The target is the replication protein A 32 kDa subunit of Dermatophagoides farinae, possibly a single domain of it: MAVSDSDGDKITMANQISSARNIVHVSCSQIARLTNKDNGLVMFRQRIHSIIAIGVVQNIQEFVNRNIYTIDDYTGSSIEVHLYKNDVEDDIDFPIPDVFKTNYLEVIGMARVIDNKSFIVAFRIRVIKNPNEIPTHFLNVIQQSLLLEKRMKVTLKTKDQRKQIAW

The starting design is a 76-residue minibinder: MKVDLDATLSEVEEREERAAATGDVDEAIELIDQIAKRLSRAIEEVDDPEVRQSLEKSLAVLVRALREFVEEKAAQ

Structure prediction before any mutation:
């Protein structure tokens, strides 16, 4: 990812457009508000394919075919993370780590809604070792949400033909 | 009014590194407070109140994490 001041807005817009599969930082509360009709995470009328979430492990349930981790990032909701062991064991570069309660867990996956319950289906999990990653994540959550809102407002103005700004 | 978040992220990282090197937290805390105010203003302009509230919670978590990190680094 290349960033320069003169091309910042253009590169940011291009990254959102050309990377429809870009990984978006989200909070647990954003996932919790997802509804059944969305068939995935929708923020500011934009569909998000893959997400990163970080939270403190509150509970761990191990089953034969999957693990369920409950994480809380203190934004208002706990979220279940489902990791299906057969899907991830073929990737030897990212083995399933030993996870304990109180660890910070980074989760990359997709948000899902089944029976009005929001959760993450994880592609990959990682135990956070560097605490700098935590504030960096929340900066990204806020930045990405504000950029998605800006993108939505531009789209709605184009659809309205001439969106006036009241003065 | 717009928030330049890329410049803000770069400045936060620079000030955190300087606080870690010097042990002086006052400059970093002032920057964190300035950043929190700028982000809070941007969040207030979000039209959806549920989204606005969610972002306010994320901001609170961010500020707490940054302050704890700066103070922990300075105490080392």
């Amino acid at each position: 990812m290349a960033v320069s001041d003169s091309d910042g807005d253009k590169i940011t817009m291009a990254n959102q457009i050309s990377s429809a599969r870009n990984i978006v930082h989200v909070s647990c509360s954003q996932i919790a508000r997802l509804t059944n009709k969305d068939n995935g995470l929708v923020m500011f009328r934009q569909r998000i394919h893959s997400i990163i979430a970080i939270g403190v492990v509150q509970n761990i349930q191990e089953f034969v075919n999957r693990n369920i981790y409950t994480i809380d990032d203190y934004t208002g909701s706990s979220i279940e993370v489902h990791l299906y062991k057969n899907d991830v064991e073929d990737d030897i570069d990212f083995p399933i780590p030993d996870v304990f309660k109180t660890n910070y867990l980074e989760v990359i996956g997709m948000a899902r809604v089944i029976d009005n319950k929001s959760f993450i289906v994880a592609f990959r999990i990682r135990v956070i070792k560097n605490p700098n990653e935590i504030p960096t994540h929340f900066l990204n959550v806020i930045q990405q949400s504000l950029l998605l809102e800006k993108r939505m407002k531009v789209t709605l103005k184009t659809k309205d033909q001439r969106k006036q700004i009241a003065w | 009014m717009k928030v330049d978040l890329d410049a803000t992220l770069s400045e936060v990282e620079e000030r955190e590194e300087r606080a870690a090197a010097t042990g002086d937290v006052d400059e970093a805390i002032e920057l964190i407070d300035q950043i929190a105010k700028r982000l809070s203003r941007a969040i207030e302009e979000v039209d959806d109140p549920e989204v606005r509230q969610s972002l306010e919670k994320s901001l609170a978590v961010l500020v707490r994490a940054l302050r704890e990190f700066v103070e922990e680094k300075a105490a080392q």

The site on the target is largely helical. A nonpolar strip runs through Pro131, Pro135, Phe138, Leu139, Ile142 and Leu146, accompanied by polar residues such as Asn132, Gln143, Glu149 and Lys153. A second helical segment contributes Ser29, Gln30 and Arg33, and loops supply Phe44, Tyr74 and Thr75. The three-helix binder meets this surface mainly with its third helix, supported by the other two.

All structures and binding effects described here are computed, and none is measured. Each variant is built on the running best, initially the starting design, and compared with it. Mutations always refer to the binder.

## Variant 1: position 13

The predicted effect of p.Glu13Asn is neutral for binding. In this model neither the glutamate nor the shorter, uncharged asparagine keeps a steady contact from helix 1 to the target, so the exchange appears to have little at stake. Glu13 stays.

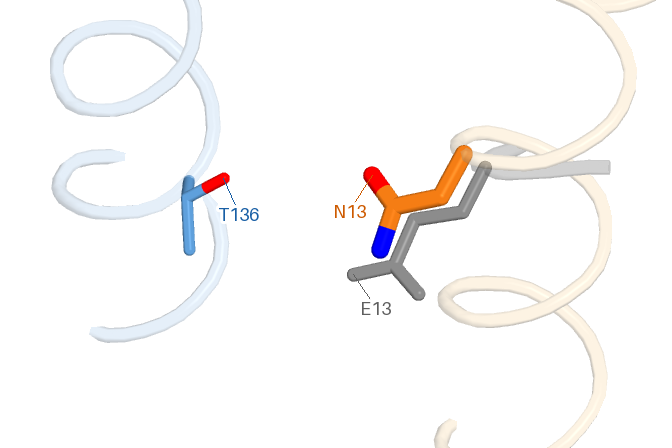
The p.Glu13Asn mutation near target Thr136, with the old side chain gray, the new one orange and target residues blue. In every panel, a dashed line is a polar contact in that particular model; only those that persist from model to model count as bonds in the text.

## Variant 2: position 59

A change is made to the binder: p.Leu59Met. The predicted outcome is a large decline in binding. Leu59, in helix 3, rests against target Ile142, whereas the methionine variant cannot be placed on the target with confidence. A longer, unbranched chain may fit this spot poorly, but there are no reliable new contacts to confirm that. Leu59 is retained.

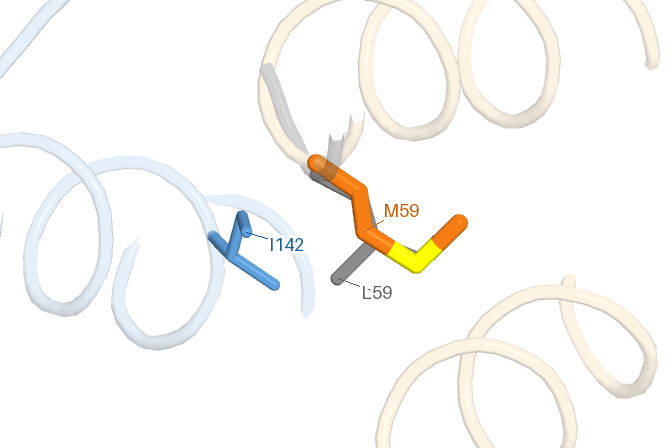
The p.Leu59Met mutation beside target Ile142.

## Variant 3: position 5

For p.Leu5Thr, the prediction is worse binding. Leu5, in helix 1, only grazes target Gln143. Threonine lies against that residue and hydrogen bonds to it, while binder Leu62 loses contact with target Phe138. A new hydrogen bond is evidently no guarantee of a gain, perhaps because polar groups must give up water to form it. The mutation is dropped.

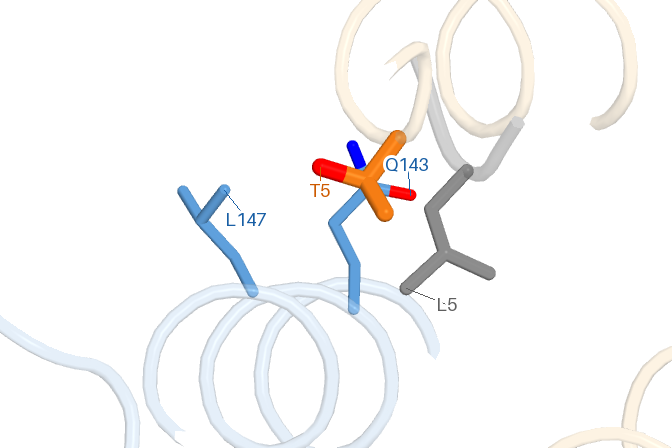
The p.Leu5Thr mutation with target Gln143 and Leu147, the old binder laid onto the new pose.

## Variant 4: position 9

Carrying p.Leu9Tyr, the binder is predicted to be weaker than the running best. Leu9, in helix 1, contacts target Leu139. Tyrosine keeps that partner and adds packing and a hydrogen bond with target Thr136, but binder Leu62 again parts from target Phe138. The ring may be too bulky to sit here without disturbing the surrounding fit. Leu9 stays.

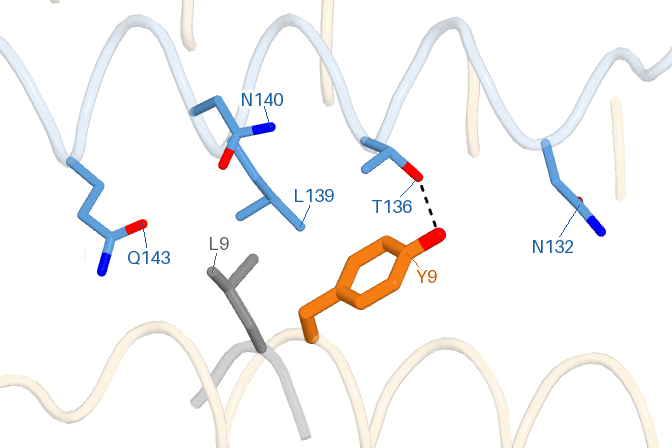
The p.Leu9Tyr mutation among target Asn132, Thr136, Leu139, Asn140 and Gln143.

## Variant 5: position 46

The modelled effect of p.Val46Ile is unfavorable for binding. Val46, in the loop between helices 2 and 3, leans on target Glu149, while isoleucine meets target Leu146 instead. A nonpolar partner would seem to suit it, so the contacts do not explain the decline. Val46 is kept.

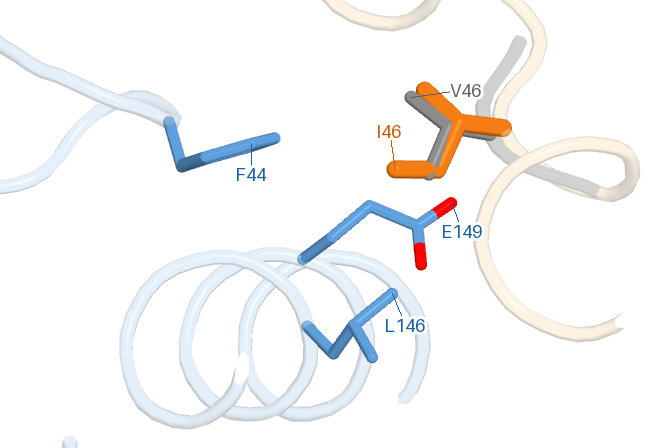
The p.Val46Ile mutation with target Phe44, Leu146 and Glu149.

## Variant 6: position 62

The binder next receives p.Leu62Tyr, and the computed outcome is essentially no change. From helix 3, Leu62 touches target Pro135, Phe138 and Leu139. Tyrosine keeps Pro135 and Leu139 but lets go of Phe138, which suggests that this last contact can be spared, or that the broad ring compensates for it. The running best keeps leucine.

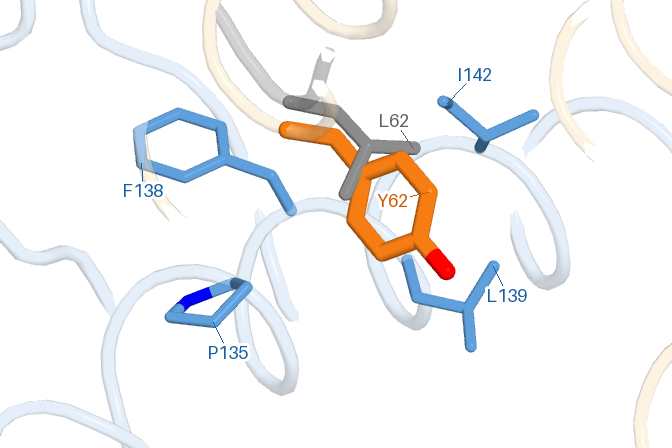
The p.Leu62Tyr mutation with target Pro135, Phe138, Leu139 and Ile142.

## Variant 7: position 5

In short, p.Leu5Gln is expected to bind less well. The leucine's faint contact with target Gln143 gives way to no steady contact at all. So small a loss hardly accounts for the result, though nonpolar character here may help seat helix 1. Glutamine is not carried forward.

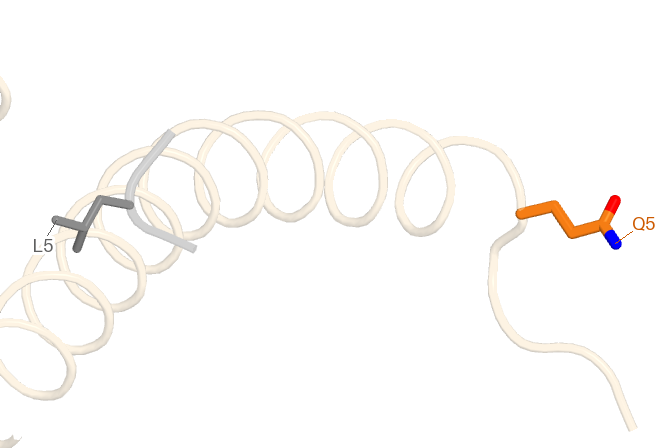
The p.Leu5Gln mutation, with the old binder laid onto the new pose and no target residue close enough to draw.

## Variant 8: positions 2 and 66

With p.Lys2Asp and p.Leu66Tyr together, the binder is predicted to be about as strong as the running best. Lys2, in the opening loop, has no steady partner, and aspartate only brushes target Lys150 despite the complementary charge. In helix 3, Tyr66 covers target Pro135 as leucine does, while binder Leu62 loses target Phe138. The separate effects of the mutations are unknown, and neither is kept.

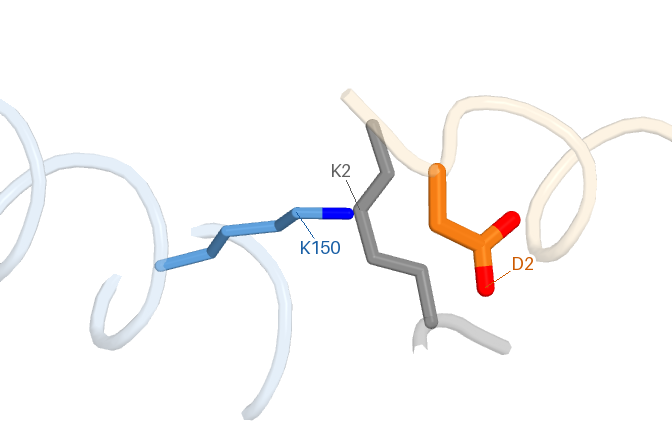
The p.Lys2Asp mutation near target Lys150, the old binder laid onto the new pose.

## Variant 9: position 39

The computed effect of p.Leu39Met is unfavorable. Leu39, in helix 2, sits against target Ile142, and methionine reaches both Ile142 and Leu139. The wider contact does not explain a decline, although ordering a flexible side chain may cost more than the added packing returns. The mutation is set aside.

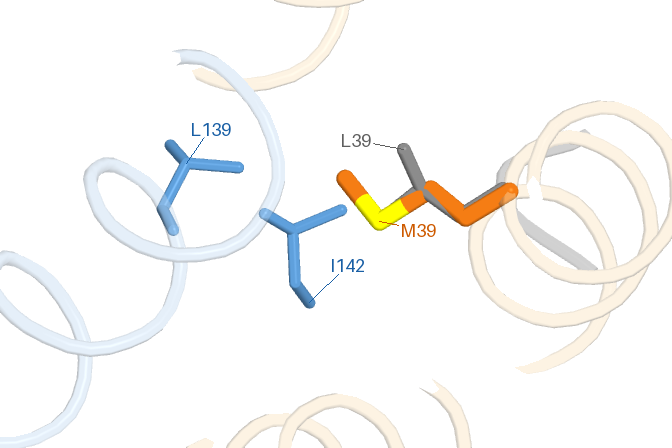
The p.Leu39Met mutation with target Leu139 and Ile142.

## Variant 10: position 5

Here the change is p.Leu5Gly, and the predicted outcome is a decline. Glycine gives up the light touch on target Gln143 and makes no steady contact of its own. It removes nonpolar surface and also tends to loosen helices, either of which could matter near the start of helix 1. Leu5 remains in the running best.

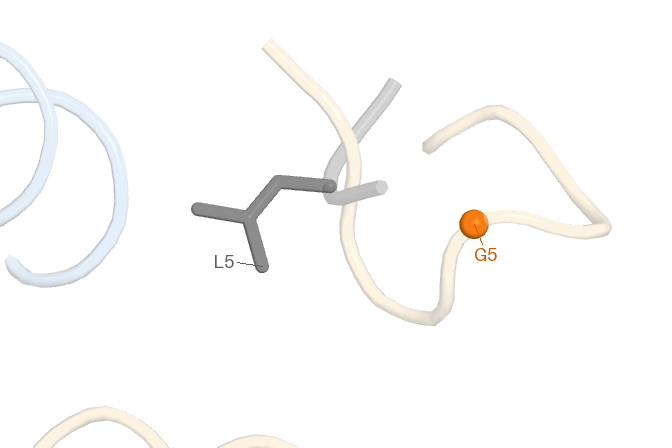
The p.Leu5Gly mutation, with the old binder laid onto the new pose and no target residue within drawing range.

## Variant 11: position 59

For p.Leu59Val, the model points to worse binding. Valine still meets target Ile142, but it is shorter than leucine and less suited to a helix. Together with the methionine result, this suggests that the position depends on leucine's particular shape as well as its nonpolar character. Leu59 stays.

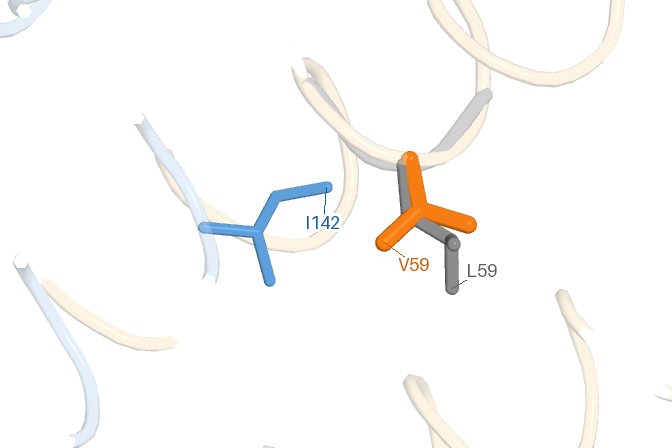
The p.Leu59Val mutation beside target Ile142.

## Variant 12: position 54

Carrying p.Ser54Asp, the binder is predicted to be stronger than the running best. Ser54, in helix 3, hydrogen bonds to target Ser29. Aspartate instead nestles against target Ser29, Gln30 and Arg33 and forms a salt bridge with the arginine. Placing a compact negative group beside that positive charge is the likely source of the gain. This variant becomes the running best.

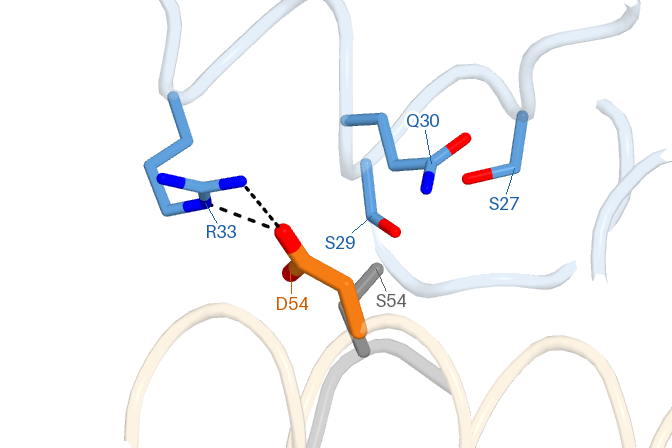
The p.Ser54Asp mutation among target Ser27, Ser29, Gln30 and Arg33.

## Variant 13: positions 9 and 65

The joint effect of p.Leu9Lys and p.Ala65Asn is predicted to be strongly unfavorable. In the running best, Leu9 contacts target Thr136 and Leu139, but lysine keeps only Leu139. Ala65, in helix 3, rests on target Pro135, whereas asparagine merely skims target Tyr104, Ile134 and Phe138.

The binder shifts on the target, losing the backbone hydrogen bond from its Val3 to target Gln143 and the contact of its Leu5 with target Leu139. Both mutations bring polar groups to the nonpolar strip, a plausible cause, though neither can be singled out. Both are discarded.

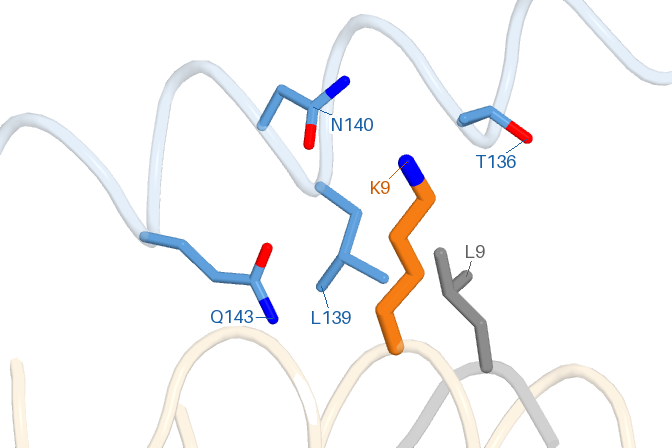
The p.Leu9Lys mutation with target Thr136, Leu139, Asn140 and Gln143, the old binder laid onto the new pose.

## Variant 14: position 47

The next change is p.Asp47Trp, with no appreciable change in predicted binding. In the loop before helix 3, Asp47 forms a salt bridge with target Lys153 but lies close to the like charge of target Glu149. Tryptophan lies against Lys153, and its backbone hydrogen bonds to Glu149. Losing both an attraction and a repulsion may leave the balance even. Asp47 is retained.

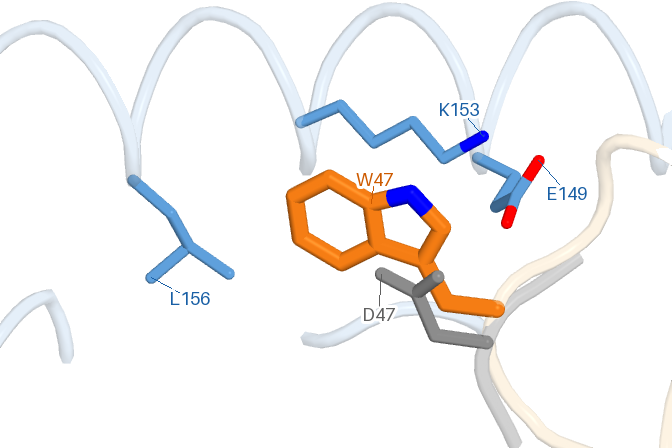
The p.Asp47Trp mutation with target Glu149, Lys153 and Leu156.

## Variant 15: position 54

In brief, p.Asp54Tyr is expected to bind far worse. Tyrosine still touches target Gln30 and Arg33, but the salt bridge and the contact with target Ser29 disappear. Further away, binder Val3 loses its backbone hydrogen bond to target Gln143, and binder Leu5 leaves target Leu139. The ring probably both forfeits the charge pairing and crowds a spot suited to a small residue. Asp54 stays.

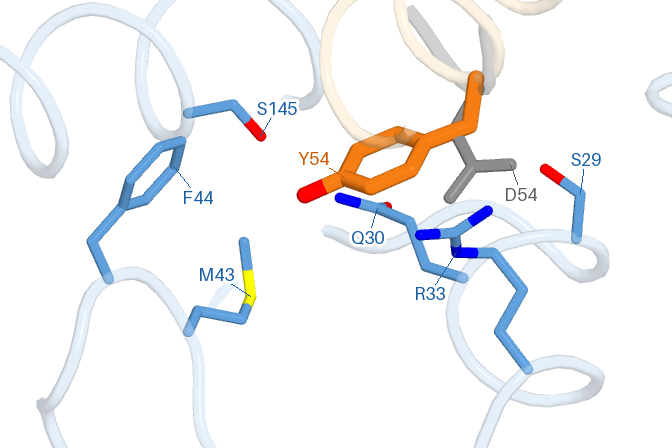
The p.Asp54Tyr mutation with target Ser29, Gln30, Arg33, Met43, Phe44 and Ser145.

## Variant 16: position 51

With p.Val51Asp, the binder is modelled as stronger than the running best. Val51, early in helix 3, contacts target Phe44. Aspartate preserves that contact and adds a salt bridge to target Arg33, about a helical turn from binder Asp54. Arginine's broad charged group can engage neighboring carboxylates, which probably explains the benefit. The variant becomes the running best.

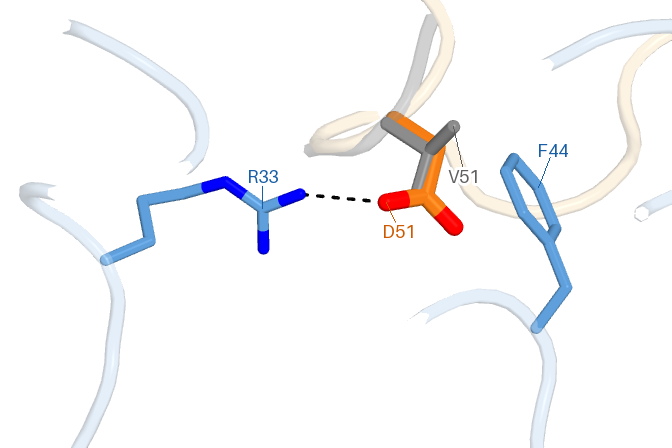
The p.Val51Asp mutation with target Arg33 and Phe44.

## Variant 17: positions 5 and 39

The combined effect of p.Leu5Val and p.Leu39Glu is predicted to be favorable. Leu5 touches target Leu139, whereas valine fits against Leu139, Asn140 and Gln143. Glu39 gives up leucine's contact with target Ile142, lies along Leu139 and hydrogen bonds to Gln143.

Both new residues thus converge on the boundary between the nonpolar strip and its polar edge, where a compact hydrophobe and a chain with a polar tip may complement each other. Neither is tested alone, so the credit belongs to the pair. Both enter the running best.

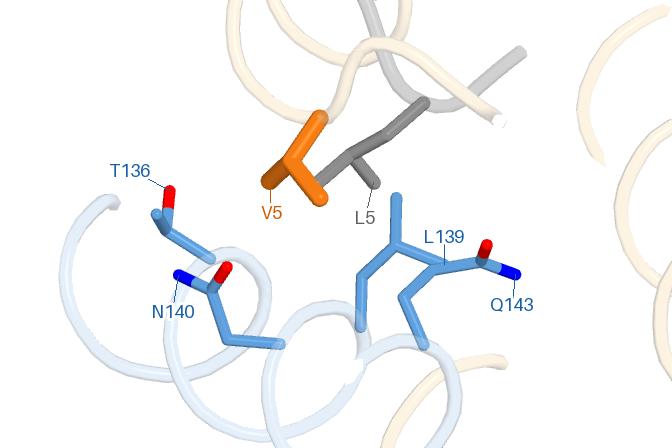
The p.Leu5Val mutation with target Thr136, Leu139, Asn140 and Gln143.

## Variant 18: position 57

The binder is given p.Lys57Gly, and the predicted outcome is about the same binding. Lys57, in helix 3, lies against target Thr75, which glycine scarcely reaches. Since removing the whole side chain makes little difference, this contact probably contributes little. Lys57 is kept.

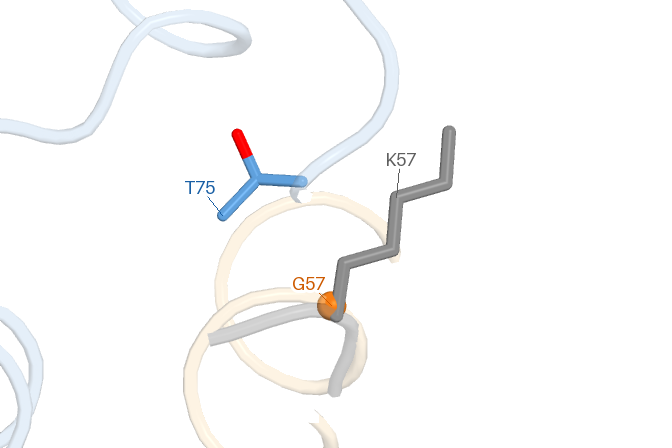
The p.Lys57Gly mutation near target Thr75.

## The resulting design

The overall best carries p.Leu5Val, p.Leu39Glu, p.Val51Asp and p.Ser54Asp. It is predicted to bind far better than the starting design, with a confidently modelled interface.

Its sequence is: MKVDVDATLSEVEEREERAAATGDVDEAIELIDQIAKRESRAIEEVDDPEDRQDLEKSLAVLVRALREFVEEKAAQ

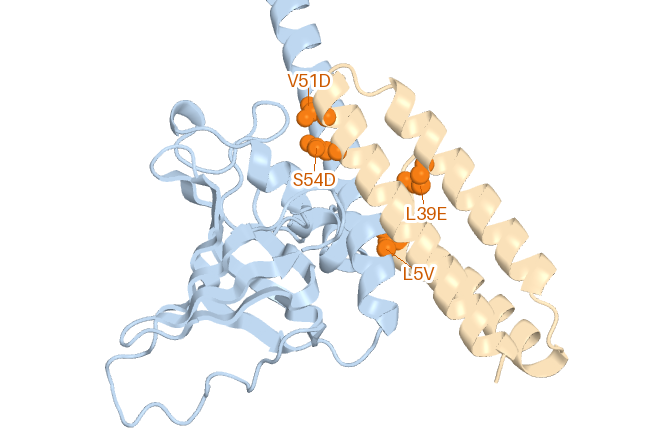
The whole final complex, with the target pale blue, the binder pale orange and side chains that differ from the start as orange spheres.

## What the target wants

The predictions favor close nonpolar packing along the target's strip. Binder Leu59, Ile43 and Ser58 meet target Ile142, while binder Leu9 and Leu62 cover target Pro135 and Leu139. Binder Val61, Leu66 and Phe69 extend this surface toward target Phe138 and Pro131. Leucine is preferred at position 59 over methionine and valine, and at position 9 over tyrosine. Position 62 accepts tyrosine without gain.

Beside the strip, the models favor negative charge facing target Arg33. Aspartate at binder positions 54 and 51 improves predicted binding in separate steps, and binder Glu50 also forms a salt bridge with that arginine in the final complex. Around target Leu139 and Gln143, the favored arrangement is binder Val5 together with Glu39. The changes tried at positions 13, 47 and 57 make little difference.

The predictions argue against a bulky ring at binder position 54, the polar combination of Lys9 and Asn65, methionine at 39, isoleucine at 46, and threonine, glutamine or glycine at 5. Added contacts alone do not reliably help: the models favor side chains whose size and charge match the patch of target they face.